The target is a phage integrase SAM-like domain-containing protein from Bacteroidales, and the sequence used here may be just one domain of it.

Target sequence: MNYSKDGITVAAMLDTRRTKPNEKYPVKIRVTYRRDRRYYPTGKDLTPEEWEMLGTTKARALVAVRKDIESSYQIVRAAVEDLAGNGGFSLDALNDRLKGAASNTVNAMFRAKIAELEKAGRVGSMLVYDNVLKGLERFAGERIQFDAVTVSWLKRYADFLTKEGKVQTTIFLWFLQVF

The site is a largely hydrophobic surface formed by helices and connecting loops in the C-terminal part of this sequence. A 64-residue minibinder lies against it with two helices.

Starting binder: MTEEQKELLIDALAKFFQIIMRYRAERRRGRKKGDDYVDEEEEEELLKMIEDLFRQFEEIEKAQ

The predicted pose of the binder on its target:
Amino acid sequence: MNYSKDGITVAAMLDTRRTKPNEKYPVKIRVTYRRDRRYYPTGKDLTPEEWEMLGTTKARALVAVRKDIESSYQIVRAAVEDLAGNGGFSLDALNDRLKGAASNTVNAMFRAKIAELEKAGRVGSMLVYDNVLKGLERFAGERIQFDAVTVSWLKRYADFLTKEGKVQTTIFLWFLQVF
Amino acid sequence: MTEEQKELLIDALAKFFQIIMRYRAERRRGRKKGDDYVDEEEEEELLKMIEDLFRQFEEIEKAQ
Repeated sequence: MNYSKDGITVAAMLDTRRTKPNEKYPVKIRVTYRRDRRYYPTGKDLTPEEWEMLGTTKARALVAVRKDIESSYQIVRAAVEDLAGNGGFSLDALNDRLKGAASNTVNAMFRAKIAELEKAGRVGSMLVYDNVLKGLERFAGERIQFDAVTVSWLKRYADFLTKEGKVQTTIFLWFLQVF
Repeated sequence: MTEEQKELLIDALAKFFQIIMRYRAERRRGRKKGDDYVDEEEEEELLKMIEDLFRQFEEIEKAQ
């Protein structure tokens, strides 16, 4: 169970980094992108011996475990392939996809903040956040992942905002050079 | 990312947007006077605010 494309790797692995109470270790799906990695649980624990024989075993219990681990692997791999194919891959985007979390986006949290401010009668602040959200959605769409917001992303967003206003900015030239 | 860190990110994005919009407004005022002038004191203040904001974002990234 191993995949590699476009600088992204997906592998099932036995996580031997933890203390073992009964000689078993958790099986995890590891995803690596650039210099970062994430681990996704499979819910299965195996001894090192069981792990080594997993691919060839005919023992009914281990065959069932292999099928469950492969199912977990395929779920993670499919999400990776889909995100990479759409040109928007990041490890936080993968987390959100696997959790089914349209509700776990920058956009959703902005809308929650706007509603909170409106309920509190803070109309001035509410309008500020609403304008910010509209600008974010013009730049990056309606499903902005939290892990997409990096220093590089902010530079692009700032450039977008200034070009939208049709203004050359001395601050932006400095900003782009420093970062 | 914790819920607290997400709240910090939302507020930081709103502040970032306000800094950029303030800069755009100052540039627009300078253009009415016939040049691309931004008050040096205002520019320095904006640069400092941007620098502080990037420190906050770097802290959020490191907490991942």

Everything said here about structures and binding comes from computational prediction, and none of it has been measured. Each step alters the incumbent, the best design so far, and is judged against it. Residues numbered above 100 belong to the target, and the rest to the binder.

Would Arg24Glu, in the binder's first helix, be predicted to mature affinity?

Result: No, predicted affinity stays about flat, and the starting design remains the incumbent. Arg24 hydrogen-bonds to the backbone of target Leu161 and rests against Gly165. Glutamate gives up both and touches Val167 instead. Since even a charge reversal is tolerated, the arginine's hydrogen bond is probably dispensable.

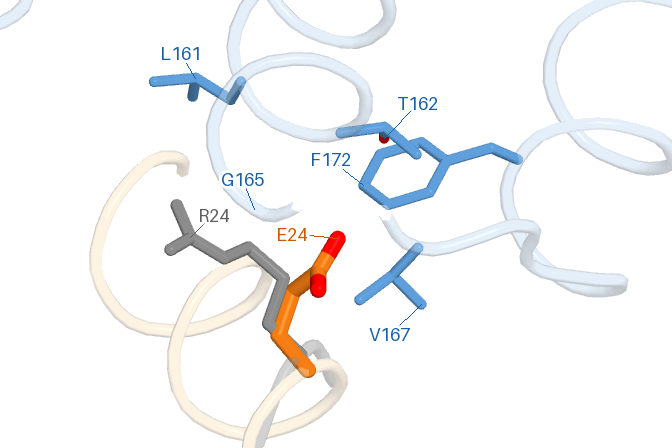
Arg24Glu near target Leu161, Gly165 and Val167, with the old side chain in gray, the new one in orange and target residues in blue. Only one of the repeated predictions is pictured each time, with dashes for its possible hydrogen bonds; the discussion ignores those that don't recur across predictions.

Could you tell me whether Lys6Ile, Tyr23Leu and Glu43Val together improve predicted affinity?

Result: No, predicted affinity drops sharply, and the incumbent stays. In the first helix, Lys6 hydrogen-bonds to target Asn104 and lies along Met109 and Phe146, while Tyr23 bonds to the backbone of Thr170 and Ile171. Glu43, in the second helix, touches Thr170. The replacements cannot form side-chain hydrogen bonds, which may matter, but the variant has no reliably modelled placement and no one change can be blamed.

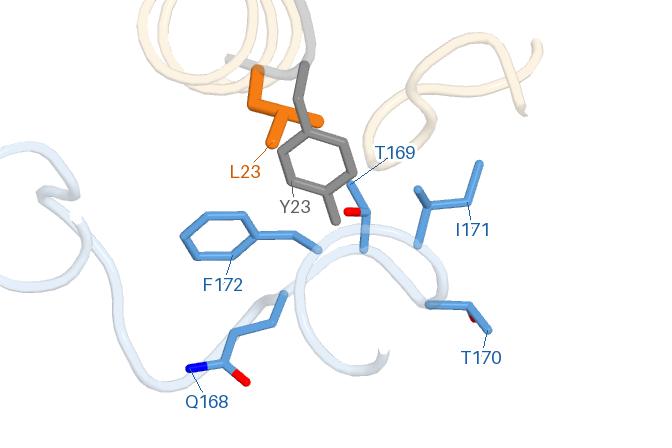
Tyr23Leu beside target Thr169, Thr170 and Ile171.

Is the binder expected to bind better with Phe16Trp and Arg27His, both in the first helix?

Result: No, it is expected to bind far worse, so neither is kept. Phe16 sits among target Leu154, Tyr157, Ala158 and Phe175, and Arg27 reaches Val167 and the backbone of Gln168. Tryptophan may be too bulky, or histidine too short. The modelled complex is too uncertain to tell which.

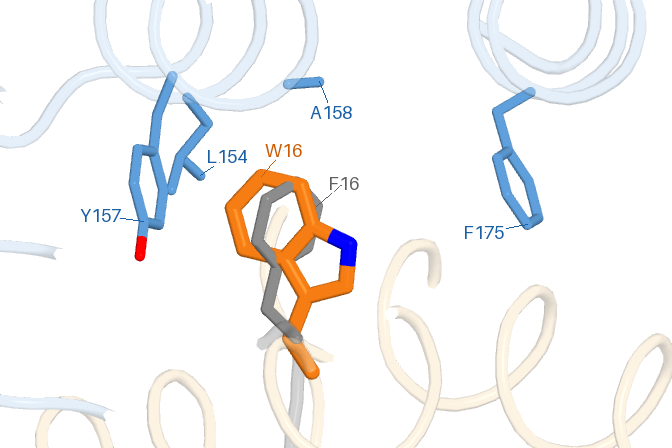
Phe16Trp with target Leu154, Tyr157, Ala158 and Phe175.

Going by the predictions, is Ile10Arg worth pursuing for binding?

Result: No, it is predicted to bind worse and is dropped. Ile10, in the first helix, nestles against target Met109, Phe110 and Phe146. Arginine keeps Met109 and Phe110 and reaches Tyr129, but loses Phe146 and brings its positive charge close to Lys113. Repulsion and a poorer hydrophobic fit are the likely costs.

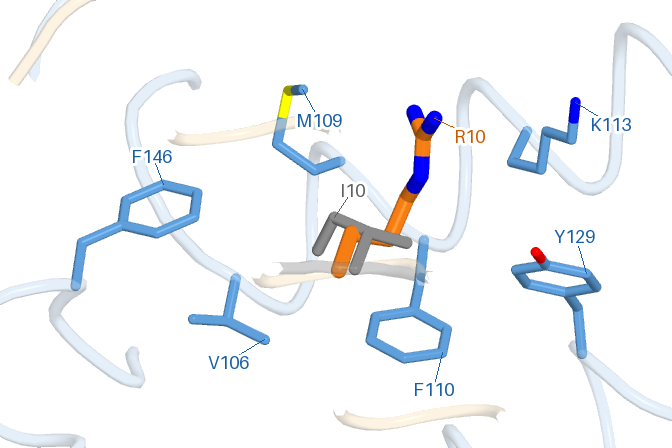
Ile10Arg among target Met109, Phe110, Lys113, Tyr129 and Phe146.

Does Met21Ser reduce the binder's predicted affinity?

Result: Yes, it reduces it in the model, and methionine stays. Met21 extends from the first helix to target Leu161, whereas serine makes no lasting contact. The small polar side chain probably leaves that leucine less well covered, and serine is also a poorer helix former.

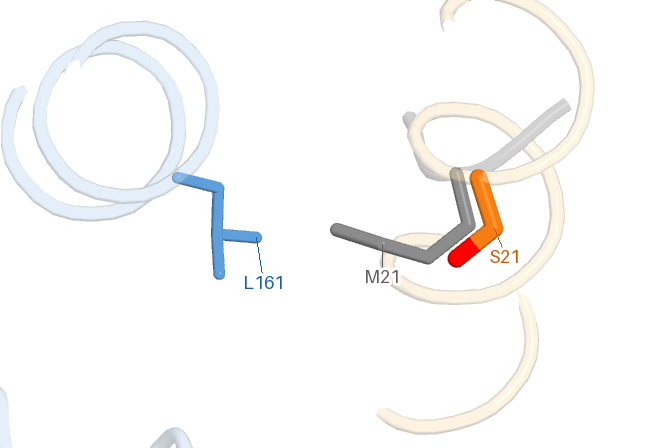
Ala14Val is not the only kind of size change.

Suppose Ala14Val is introduced. What happens to predicted binding?

Result: Predicted binding increases, and this variant becomes the incumbent. Ala14, in the first helix, touches only target Tyr129. Valine keeps that contact and adds Phe110 and Val132, suggesting that its extra methyl groups fill spare hydrophobic space. Farther along, binder Ile20 gains Ala158, and Tyr23 picks up Phe172 and the backbone of Gln168.

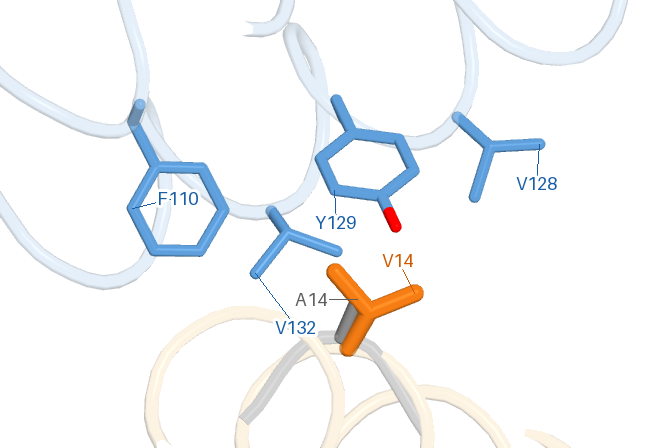
Ala14Val with target Phe110, Tyr129 and Val132.

Would Glu7Arg with Asp11Gln, both in the first helix, count as affinity-maturing in the model?

Result: No, modelled affinity is essentially flat, and the incumbent holds. Glu7 grazes target Met109 and Lys113, and arginine only grazes Met109. Gln11 loses the hydrogen bond that Asp11 makes to Tyr129. That bond seems to matter little, although a new salt bridge from binder Arg24 to target Glu164 could mask a loss.

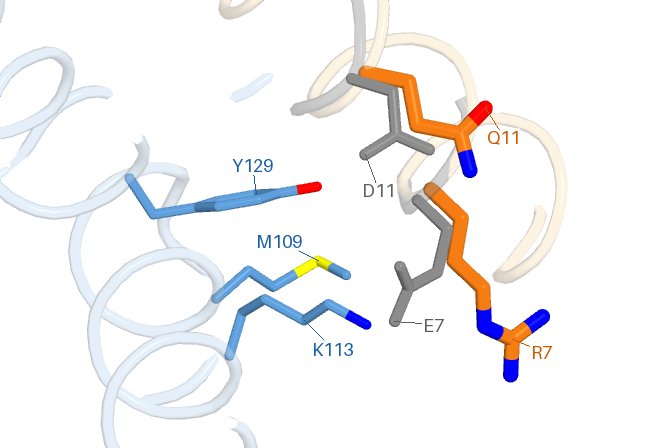
Glu7Arg and Asp11Gln near target Met109, Lys113 and Tyr129.

Can you tell me whether Ile50Lys improves predicted affinity?

Result: No, predicted affinity falls, so isoleucine stays. Ile50, in the second helix, lies against target Phe172 and Phe175. Lysine retains Phe175, bonds to its backbone and touches Val178, but leaves Phe172. The new hydrogen bond apparently does not repay the cost of putting a charge in this aromatic patch.

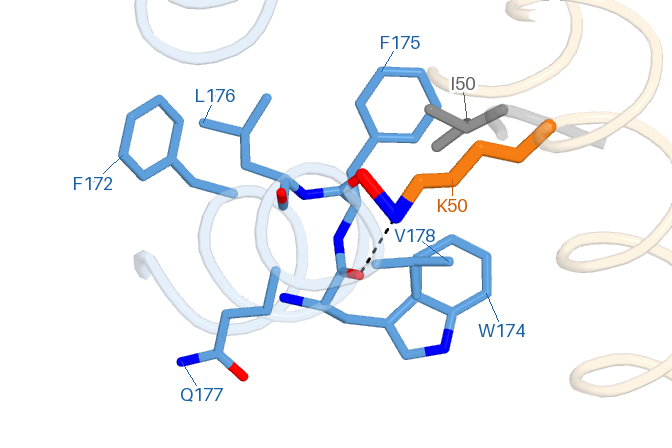
Ile50Lys with target Phe172, Phe175 and Val178.

Is binding predicted to be better with Leu13Ile, Arg24Pro and Arg31Ile, all in the first helix?

Result: No, it is predicted to be worse, and all are discarded. Ile13 keeps leucine's contact with target Phe110 and adds Leu136 and Val149. Pro24 loses arginine's hold on Leu161, Thr162 and Gly165, merely brushing Ile171, and Ile31 loses a bond to the Lys166 backbone. Because glutamate is tolerated at position 24, proline's tendency to disrupt a helix is a stronger suspect than the missing arginine, though the changes are not separated.

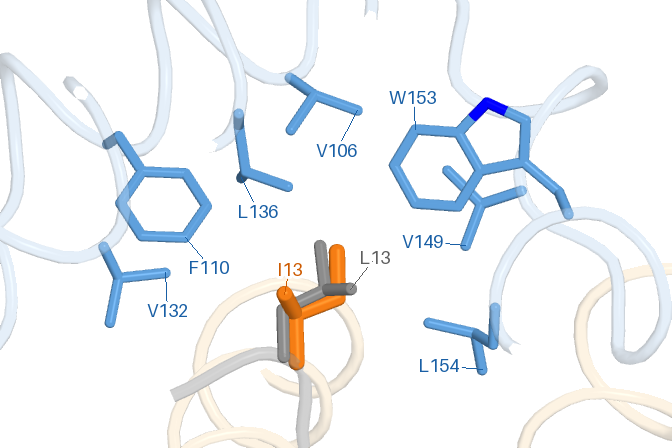
Leu13Ile among target Phe110, Leu136 and Val149.

Is the Phe57Leu variant worth pursuing for predicted binding?

Result: No, it is computed to bind worse, and the incumbent is unchanged. Phe57, in the second helix, covers target Val149 and Leu154. Leucine only skims Leu154. Hydrophobicity alone seems insufficient here, probably because the ring's reach is needed to span both residues.

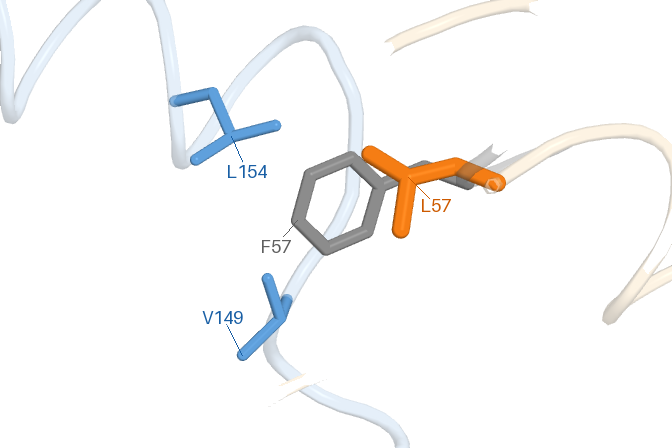
Phe57Leu beside target Val149 and Leu154.

Does Glu7Thr reduce predicted affinity?

Result: No, it leaves predicted affinity about as it is, and glutamate stays. Threonine keeps a glancing contact with target Met109 and loses the one with Lys113. Together with the earlier arginine variant, this suggests that position 7 lies at the rim of the interface, where charge matters little.

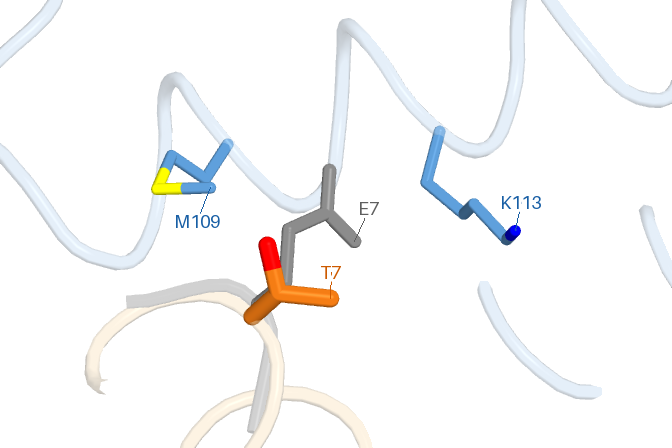
Glu7Thr near target Met109 and Lys113.

Suppose Leu9Gln and Phe17Tyr go into the first helix. What is binding expected to do?

Result: Binding is expected to increase, and both join Val14 in the new incumbent. Gln9 preserves leucine's contacts with target Phe146 and Val149 and adds a hydrogen bond to the Phe146 backbone. Tyr17 stays against Val132 and Leu161 but loses Asn131, while binder Leu13 gains Leu136. Both changes add polar groups while retaining hydrophobic contact, which may suit partly exposed positions, but neither can be credited alone.

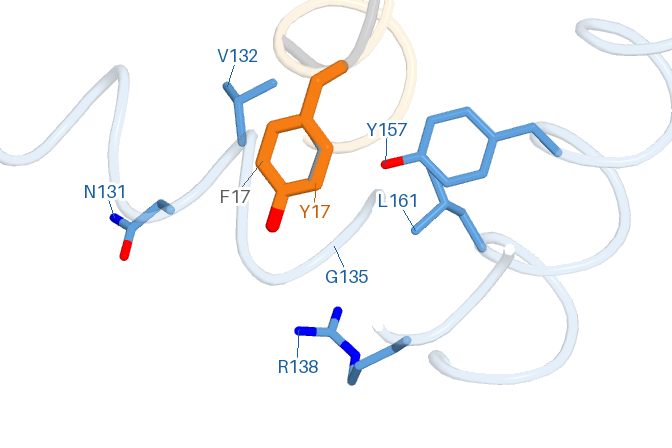
Phe17Tyr with target Asn131, Val132 and Leu161.

Would Arg31Tyr, Glu43Lys and Leu47Lys together be predicted to mature affinity?

Result: No, they are predicted to erode it and are not carried forward. Tyr31 loses arginine's bond to the backbone of target Lys166. In the second helix, Lys43 trades glutamate's bond to the Phe172 backbone for contact with Phe175, and Lys47 keeps Phe175 but exchanges Phe172 for Val178. This echoes Ile50Lys and suggests that the aromatic patch disfavors lysine, although any of these changes could contribute.

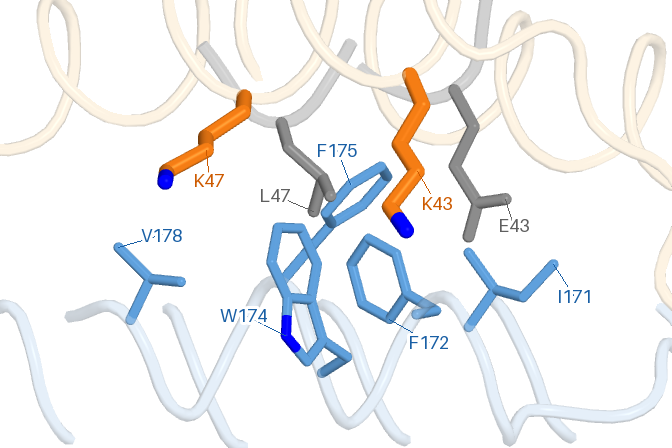
Leu47Lys and Glu43Lys near target Phe172, Phe175 and Val178.

Could you say whether Leu13Ile with Ile19Lys, both in the first helix, improves predicted affinity?

Result: No, predicted affinity drops, and the incumbent stands. Ile13 adds target Val149 to leucine's contacts with Phe110 and Leu136, and neither residue at position 19 steadily engages the target. These contacts do not explain the decline. Branching near the backbone at position 13 might strain the helix, or Lys19 might disturb the binder's own packing.

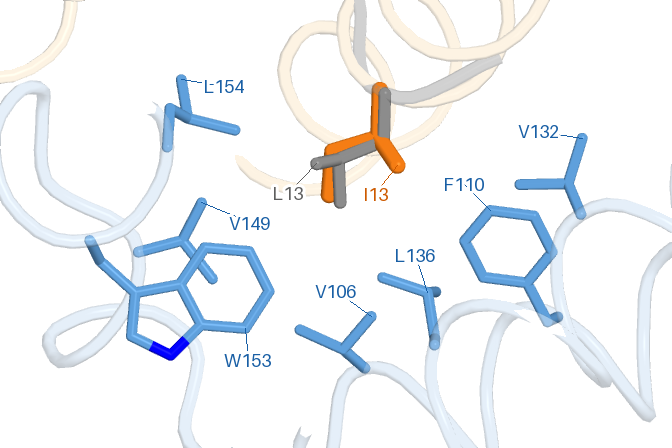
Leu13Ile with target Phe110, Leu136 and Val149.

Is the binder predicted to bind better with Phe16Leu, Glu43Ile and Glu61Lys?

Result: Yes, it is predicted to bind better, and this variant becomes the incumbent. In the first helix, Leu16 keeps phenylalanine's contacts with target Leu154, Tyr157 and Ala158. In the second, Ile43 gives up the bond to the Phe172 backbone and just brushes Ile171. Lys61 replaces glutamate's contact with Thr150 with hydrogen bonds to the backbone of Phe146 and Val149, while binder Gln9 loses its own bond to Phe146. Lysine's amino group suits backbone carbonyls, and the smaller leucine may seat more easily, but the gain belongs to the combination.

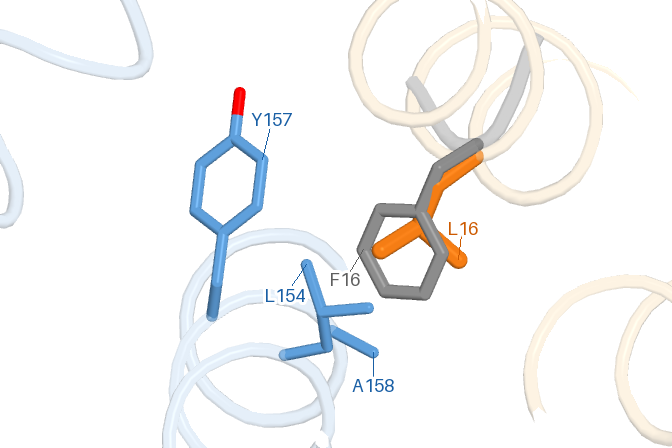
Phe16Leu with target Leu154, Tyr157 and Ala158.

This last incumbent is the best design overall. It carries Leu9Gln, Ala14Val, Phe16Leu, Phe17Tyr, Glu43Ile and Glu61Lys, has a confidently modelled interface, and is predicted to bind far better than the start.

Final binder: MTEEQKELQIDALVKLYQIIMRYRAERRRGRKKGDDYVDEEEIEELLKMIEDLFRQFEEIKKAQ

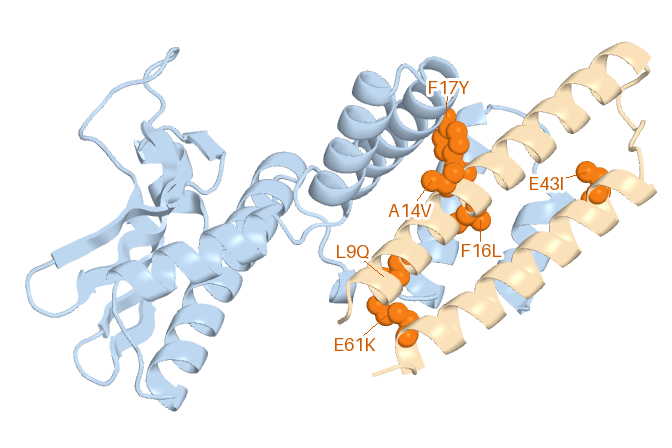
The whole final complex, with the target in pale blue, the binder in pale orange and side chains that differ from the start as orange spheres.

For this target, the predictions favor a well-fitted hydrophobic face across both binder helices. In the first, that means isoleucine at 10 against target Met109, Phe110 and Phe146, valine at 14 against Phe110, Tyr129 and Val132, and methionine rather than serine at 21. Leu13, Leu16 and Tyr17 are favored on the evidence of combined changes only. In the second helix, the predictions favor Leu47 and Ile50 against target Phe172 and Phe175, and an aromatic ring at 57 over Val149 and Leu154. Ile20 and Phe54 complete this face but are never varied.

Around it, the best model uses hydrogen-bond donors: Lys6 to target Asn104, Tyr23 and Arg27 to Gln168, and Lys61 to the backbone of Phe146 and Val149. Their individual worth is untested, while positions 7, 11 and 24 appear to tolerate other polar residues. The predictions disfavor positive charge at 10 or 50 and smaller side chains at 21 or 57. Less certainly, they argue against isoleucine at 13, tryptophan at 16, proline at 24 and lysine at 47.